Binder replacements against an HPt domain-containing protein

The target is an HPt domain-containing protein from Wenzhouxiangellaceae: MTKPLLCPSQLAEIRALEKVRPGFPEQMLALFGEAARESLDGCFGAWLSEDGPQLQSFAHRLKGTAASFGALELRQKAERLEIDAGRETPIERQRLTDIEQTIEATRQAYADWLSRT
The binder at the start is a minibinder of 78 residues: MSKKEEREFVREVAEEMEKRRDEIVEELNKTGDTEEAKKKLKELIDLAMENVIKLGYLGGEELLRPAAELLQIIEKKE

Structure prediction before any mutation:
Amino acid sequence: MTKPLLCPSQLAEIRALEKVRPGFPEQMLALFGEAARESLDGCFGAWLSEDGPQLQSFAHRLKGTAASFGALELRQKAERLEIDAGRETPIERQRLTDIEQTIEATRQAYADWLSRT
Amino acid sequence: MSKKEEREFVREVAEEMEKRRDEIVEELNKTGDTEEAKKKLKELIDLAMENVIKLGYLGGEELLRPAAELLQIIEKKE
């Protein structure tokens, strides 16, 4: 019933590759944080400039980042933002701060997952 | 690059990753050399990550899936 923050099958694939590439899951977490921050900063910049196409573009990138790291909730929120930006629907700043909070929750969930056996 | 062009490029890279996986599997089937297959798998993972970063983290699951599948194949032969 509850939608997980992270996709278990994608996480399992990431963990398995550590057998061949030591440190791979940790590298993925670092890359997620960097990519998500970059896309979020782009979203804020586009939002401030009232640039709907640019906001759509950064939301699309954030969606791709979320998909690449199995971040299910973040992917959903980024997809919704991308859709709304394409329709030029007024977007409140709270939408972006909510996405920021979801990124941090996702990073924490991934870090917690890494600490498990 | 347009969103359409990005998606097409991700598809092309994913197909290249799949071709490389298939070549590694074919060689593994001929030689039984799982250590050489693991070396090539490590290179495949590195290539996938280079492209994920280059593409702005688009298509990561498509680029990494061939590597995950190859690992499963290698482990079955160990």
Every structure and every binding effect described here is computed, and none has been measured.

1. Problem: The starting design is the current lead. E75 sits on the binder's helix 3. What does E75A do, cutting a charged side chain back to a methyl group?
Solution: Predicted affinity falls sharply, so E75 stays. In the lead, E75 forms a salt bridge with target K19. Alanine carries no charge and cannot replace that bridge, which probably explains much of the loss. The model finds no dependable placement for the variant, so its new contacts cannot be read.

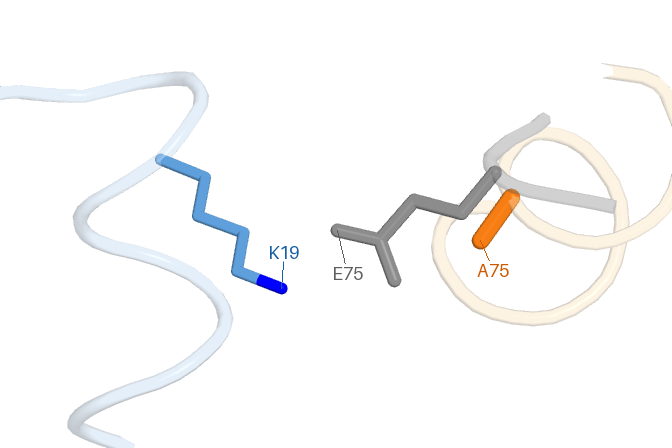
Binder replacement E75A near target K19, with the old side chain in gray, the new one in orange and the target in blue. In every panel, a dashed line is a polar contact in that particular model; the discussion ignores those that don't recur across predictions.

2. Problem: E61 is also on helix 3. What follows from E61I, which exchanges a charged side chain for a greasy one of moderate size?
Solution: Computed binding goes down, and the lead is unchanged. E61 rests against target A67, whereas I61 leans on target Q10. Binder residues K42, I45 and L71 all pick up contact with target V20, yet the total still drops. Losing the glutamate's negative charge may be the cost, though the contacts alone do not prove it.

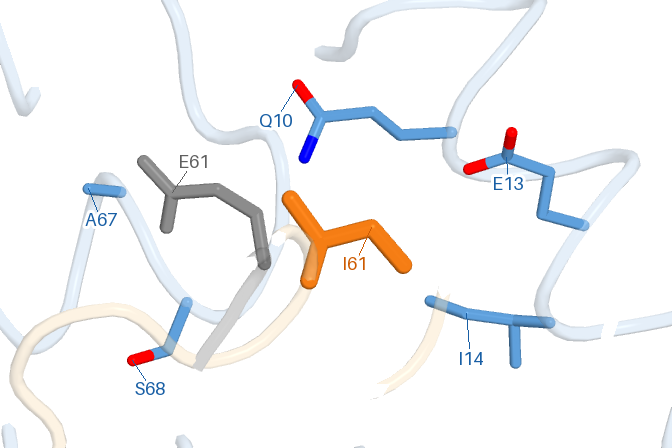
Binder replacement E61I, shown with target residues Q10, E13, I14, A67 and S68.

3. Problem: Two replacements arrive together, L41N on helix 2 and G56L in the loop before helix 3. How does the pair fare?
Solution: It fares badly, with a steep fall in predicted affinity, and neither is kept. L41 packs against target V20, while G56 only grazes target R61 and T65. No reliable pose emerges for the variant. Polar asparagine is a likely mismatch for greasy V20, but the round cannot divide the blame between the two changes.

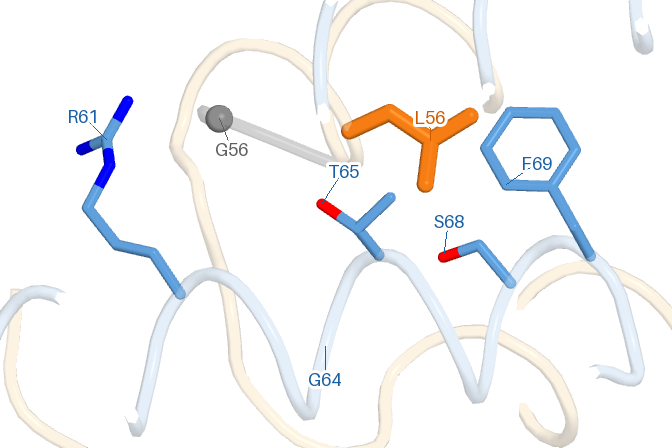
Binder replacement G56L, laid onto the earlier design's pose, near target R61, G64, T65, S68 and F69.

4. Problem: Now take K3Q on helix 1 with G59L in the loop. Does a neutral side chain at 3, plus a bulkier residue at 59, help?
Solution: Computed binding goes down, so both are dropped. K3 packs on target H60 and forms a salt bridge with target E82; Q3 merely skims Q56 and E82. L59 lightly meets G64 and S68, little more than G59 managed with S68. Elsewhere, M49 gains target Q27 and E61 gains Q10. Neutral glutamine cannot form a salt bridge, which may contribute, but G59L changed at the same time.

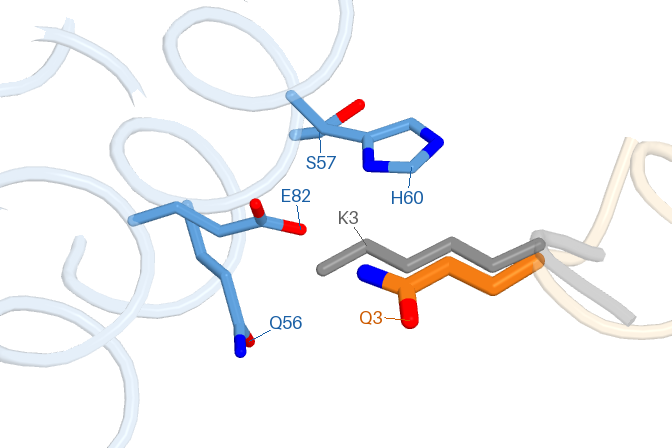
Binder replacement K3Q beside target Q56, S57, H60 and E82.

5. Problem: What if position 3 reverses its charge instead, as K3E, while K42S shortens a lysine on helix 2?
Solution: Up goes the computed binding, and K3E/K42S becomes the current lead. K3's packing on target H60 and its bridge to E82 give way to a salt bridge between E3 and target K63, although E3 also lies near the like charge of E82. S42 keeps the same light touch on target V20 and R21 that K42 had, and E61 now reaches Q10. Both replacements remove positive charge near positive target residues, K63 and R21, which may be why the pair helps. Their shares cannot be separated.

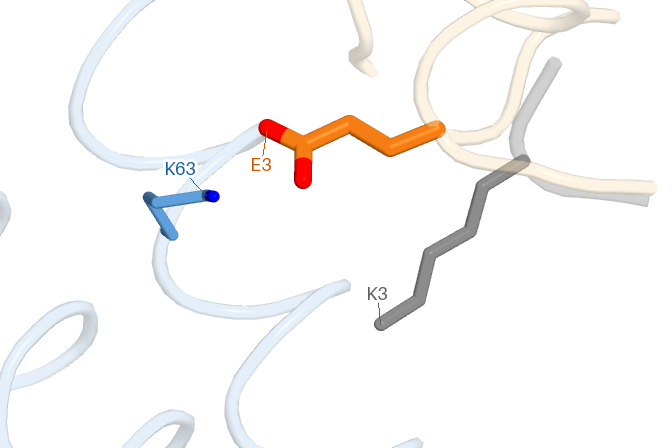
Binder replacement K3E near target K63, with the old binder laid onto the new pose.

6. Problem: M49 lies on helix 2. Starting from the new lead, what does M49W do when G59A comes with it?
Solution: Predicted affinity falls, and the lead holds. W49 touches more of the target than M49 did, adding Q27 and L31 to F24 and M28. A59 has no steady contact, where G59 brushed S68. I53, K54 and E61 gain M28, L31 and A67 respectively, but Y57 loses its packing on A35 and T65 and its backbone hydrogen bond to S68. The large tryptophan may push neighbors out of place, though G59A could share in the effect.

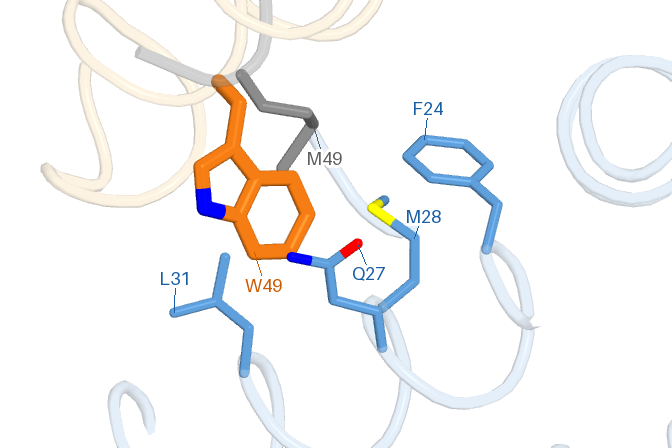
Binder replacement M49W among target F24, Q27, M28 and L31.

7. Problem: Can the loop position 59 use a long, charged side chain? The replacement is G59R, on its own.
Solution: Computed binding drops against the current lead, so the glycine remains. R59 only skims target G64 and S68, hardly more than glycine's slight touch on S68. Meanwhile E61 loses Q10 and L64 loses M28, although E3 no longer sits close to like-charged E82. The arginine brings bulk and charge without finding a partner for either, a plausible reason for the loss.

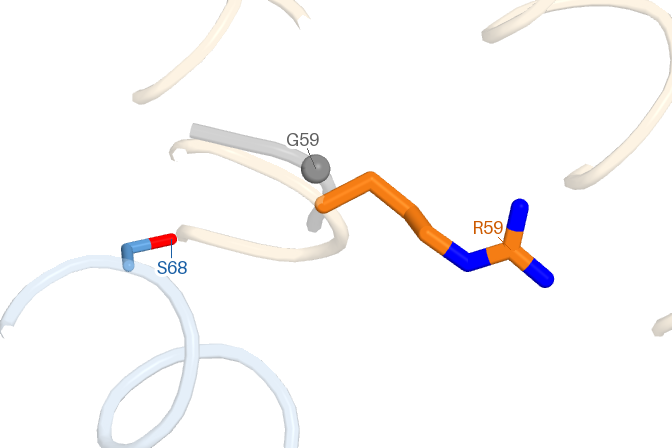
Binder replacement G59R near target S68.

8. Problem: Position 61 returns, this time with an aromatic ring that also has a hydroxyl group. What does E61Y bring?
Solution: The predicted affinity falls, and E61 is kept. On paper Y61 looks richer: it packs on target Q10, E13 and S68 and hydrogen-bonds to E13, where E61 packs on Q10 alone. Yet binder R65 loses its salt bridge with E13. As with isoleucine, the glutamate's charge is gone, and that may cost more than the added contacts return.

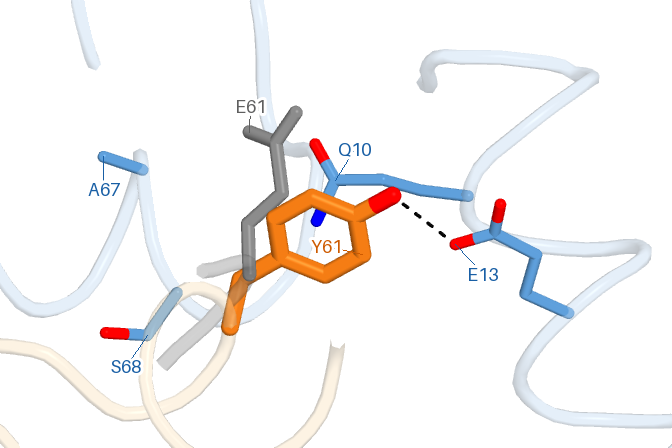
Binder replacement E61Y with target Q10, E13, A67 and S68.

9. Problem: E6G on helix 1 and E75P on helix 3 are tried together. What becomes of the lead when both glutamates go?
Solution: Computed binding goes down a long way, and neither replacement is carried forward. E6 packs on and hydrogen-bonds to target H60, and E75 forms the salt bridge with target K19. The variant has no trustworthy pose. Loss of the charge facing K19 fits the result of E75A, but the separate effect of E6G remains unknown.

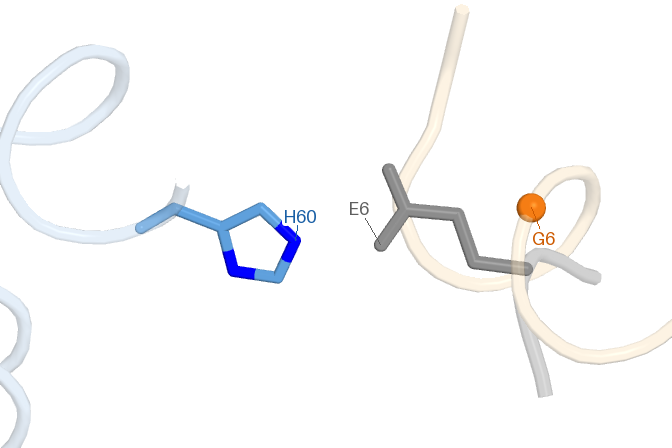
Binder replacement E6G, laid onto the earlier design's pose, near target H60.

10. Problem: Perhaps position 61 prefers something small and polar. Does E61T do better?
Solution: It does not; predicted affinity falls once more relative to the lead. T61 still packs on target Q10 and adds a hydrogen bond to it. Elsewhere, G60 loses its backbone hydrogen bond to S68, and L64 loses M28. Threonine keeps some polarity but not the negative charge, so charge may be what matters here.

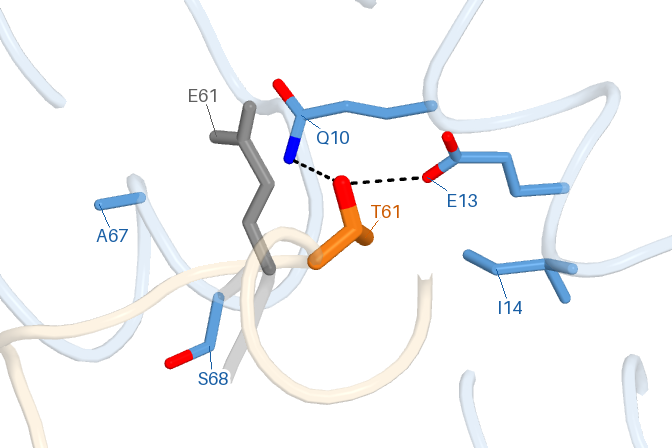
Binder replacement E61T, with target Q10, E13, I14, A67 and S68 drawn.

11. Problem: Next come Y57I in the loop and E61F on helix 3. How do two greasy side chains perform together?
Solution: With both in place, computed binding goes down, and the lead stands. I57 grazes target G64 and S68, giving up Y57's packing on A35 and T65 and its backbone hydrogen bond to S68. F61 spreads over Q10, E13, I14 and S68. I53, K54 and L64 gain F69, L31 and L17, while G60 loses its backbone bond to S68, L64 loses M28 and L71 loses A16. The missing charge at 61 may again count, but the effect of Y57I cannot be set apart.

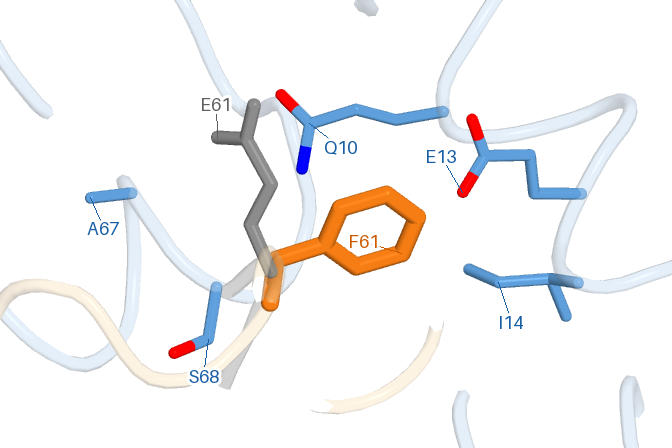
Binder replacement E61F near target Q10, E13, I14, A67 and S68.

12. Problem: I45T on helix 2 adds polarity, and A68K on helix 3 adds a positive charge. What is the combined result?
Solution: Predicted affinity falls, so both revert. K68 keeps A68's packing on target E13 and gains a salt bridge with it. T45 keeps F24 and gains R21 but loses L17. S42's side chain finds a hydrogen bond to the backbone of V20, and E61 loses Q10. Threonine is more polar than isoleucine and so may suit greasy L17 and F24 less well, though A68K could also be at fault.

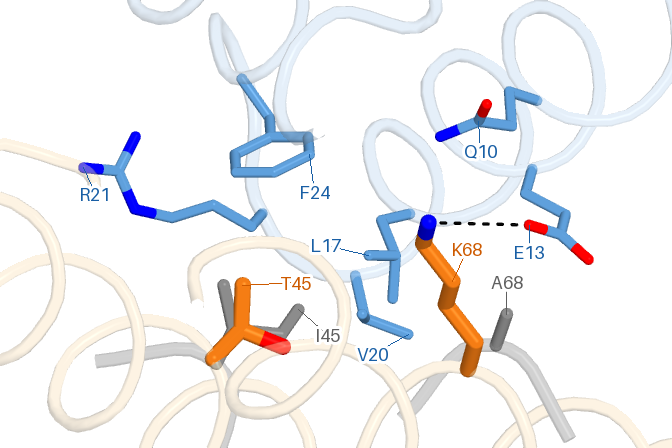
Binder replacements I45T and A68K with target Q10, E13, L17, V20, R21 and F24.

13. Problem: Would a larger, aromatic side chain fill more space near the end of helix 3? The replacement is L71F.
Solution: Computed binding goes down, and L71 stays in the lead. L71 packs on target A16 and L17; F71 keeps A16 and trades L17 for K19 and V20. S42 also gains a backbone hydrogen bond to R21. These contacts do not account for the drop, though the ring's extra size may simply fit poorly.

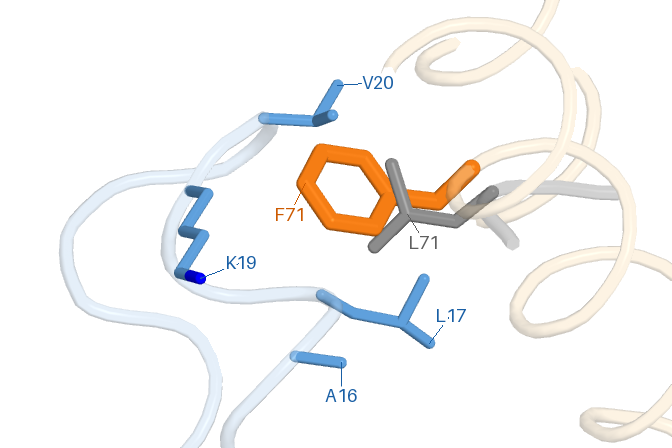
Binder replacement L71F beside target A16, L17, K19 and V20.

14. Problem: S42K restores a lysine on helix 2, and I45V trims a neighboring side chain. Is the pair an advance on the lead?
Solution: No: predicted affinity falls, and the lead keeps S42 and I45. K42 packs on target V20, which S42 only brushes. V45 holds F24 and gains R21 but gives up L17. M49 and I53 gain R21 and L31, while E61 loses Q10. The lysine puts positive charge back near target R21, a possible reason, but I45V clouds the reading.

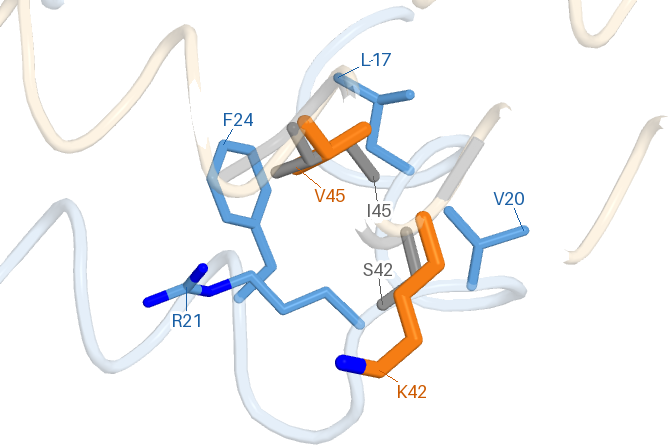
Binder replacements I45V and S42K near target L17, V20, R21 and F24.

15. Problem: L55 lies in the loop between helices 2 and 3 and has no steady contact with the target. Can L55P matter at all?
Solution: It matters a great deal: predicted affinity rises by a large margin, and L55P joins K3E/K42S in the current lead. P55 itself just grazes target R61. S42 gains a backbone hydrogen bond to R21, I53 reaches S68 and K54 reaches L31, while Y57 loses A35, T65 and its backbone bond to S68. So mixed a set of contacts does not explain so large a gain. Proline restricts the backbone, and a stiffer loop may be part of the answer.

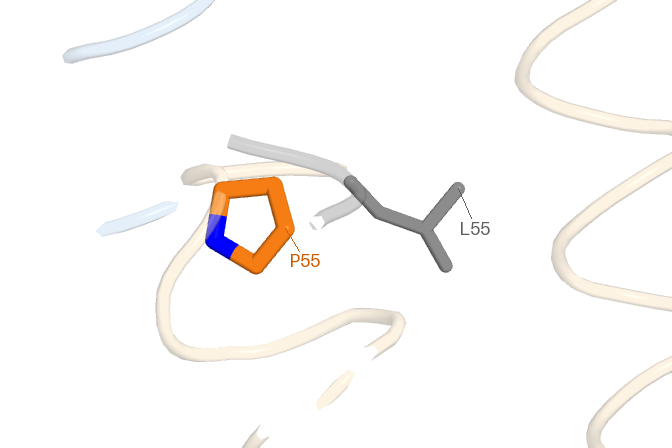
Binder replacement L55P, with the old binder laid onto the new pose and no target residue close enough to be drawn.

16. Problem: Helix 3 now takes L64F and A67R at once. What do a bigger ring and a long charged side chain achieve?
Solution: Computed binding goes down against the new lead, which is left as it was. F64 adds target L17 and M28 to the F24 contact that L64 already had. R67 stays against L17, as A67 did, but A68 loses L17. A charged arginine beside greasy L17 is a doubtful match, though the drop cannot be assigned to either replacement.

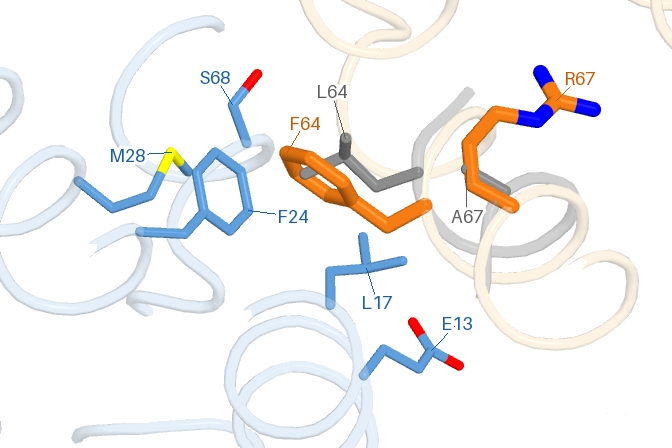
Binder replacements L64F and A67R with target E13, L17, F24, M28 and S68.

17. Problem: What does I45V do alone, now that nothing else changes with it?
Solution: Almost nothing: predicted affinity holds about level, and the lead keeps its isoleucine. V45 packs on the same target residues as I45, namely L17, R21 and F24. S42 trades its backbone hydrogen bond to R21 for one from its side chain to the backbone of V20, L71 gains A16 and A67 loses L17. Valine and isoleucine are both greasy and close in size, which fits the small effect.

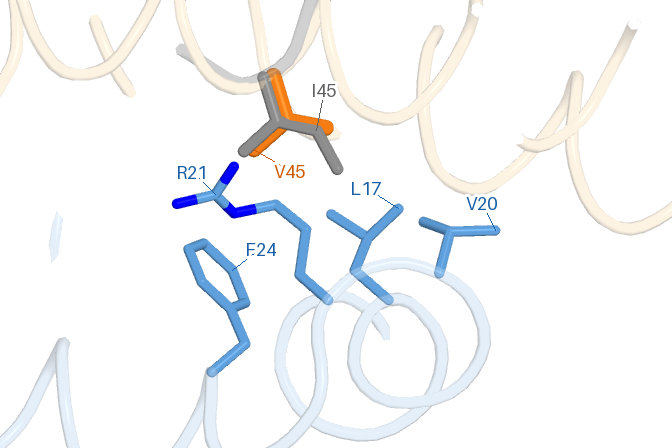
Binder replacement I45V among target L17, V20, R21 and F24.

18. Problem: E61I was tried on the starting design. What does it do in the current lead, where the surroundings have shifted?
Solution: Predicted affinity falls heavily, more markedly than it did against the starting design, and E61 is retained. In this lead, E61 packs on target A67 and forms a salt bridge with target R75. I61 packs on Q10 and S68 instead, and L64 gains L17. Isoleucine cannot form the bridge to R75, a likely reason for the heavier loss.

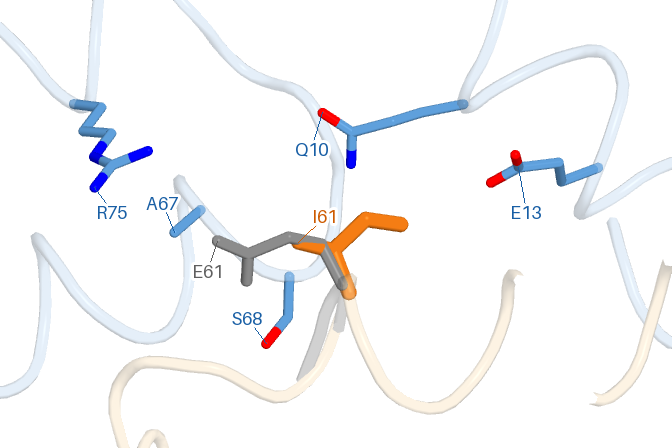
Binder replacement E61I with target Q10, E13, A67, S68 and R75.

The overall best is the lead set in round 15, which carries K3E, K42S and L55P and is predicted to bind far better than the starting design: MSEKEEREFVREVAEEMEKRRDEIVEELNKTGDTEEAKKKLSELIDLAMENVIKPGYLGGEELLRPAAELLQIIEKKE

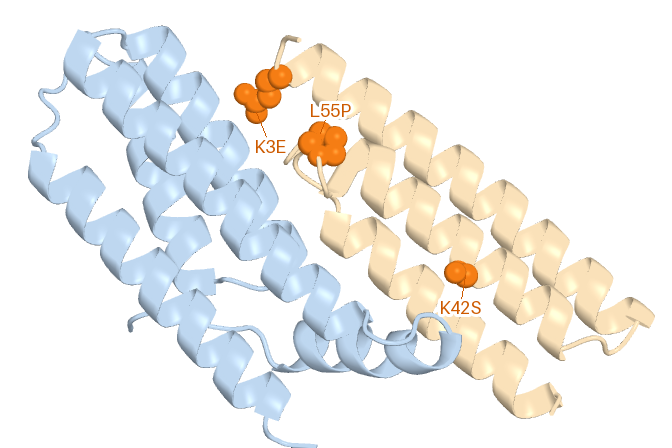
The whole final complex, with the target in pale blue, the binder in pale orange and the side chains that differ from the start as orange spheres.

What this target wants from a binder

The predictions favor negative charge on helix 3. E75 faces target K19, and both variants without it fall far, although one also changes E6. E61 bridges target R75 in the final design; isoleucine, tyrosine and threonine each lose there alone, and phenylalanine loses alongside Y57I.

Helix 2 wants greasy side chains toward target L17, V20, F24 and M28. L41, I45 and M49 supply them, with L64 and L71 helping from helix 3. Valine serves about as well as isoleucine at 45. Phenylalanine at 71 does worse than leucine. Polar residues at 41 and 45, and larger rings at 49 and 64, appear only in losing pairs, so the case against them is weaker.

Near target K63 and R21, the predictions favor E3 and S42 as a pair over two lysines. D46 and R65 form salt bridges with target R21 and E13 in the final model, but neither was itself replaced, so their worth is inferred from contacts alone.

In the loop, proline at 55 is strongly favored despite its slight contact with the target. Glycine at 59 is best left alone: arginine loses there by itself, and leucine and alanine lose in company. The broader caution is that added contacts do not guarantee stronger predicted binding, so charge, size and the effect on neighboring residues need weighing together.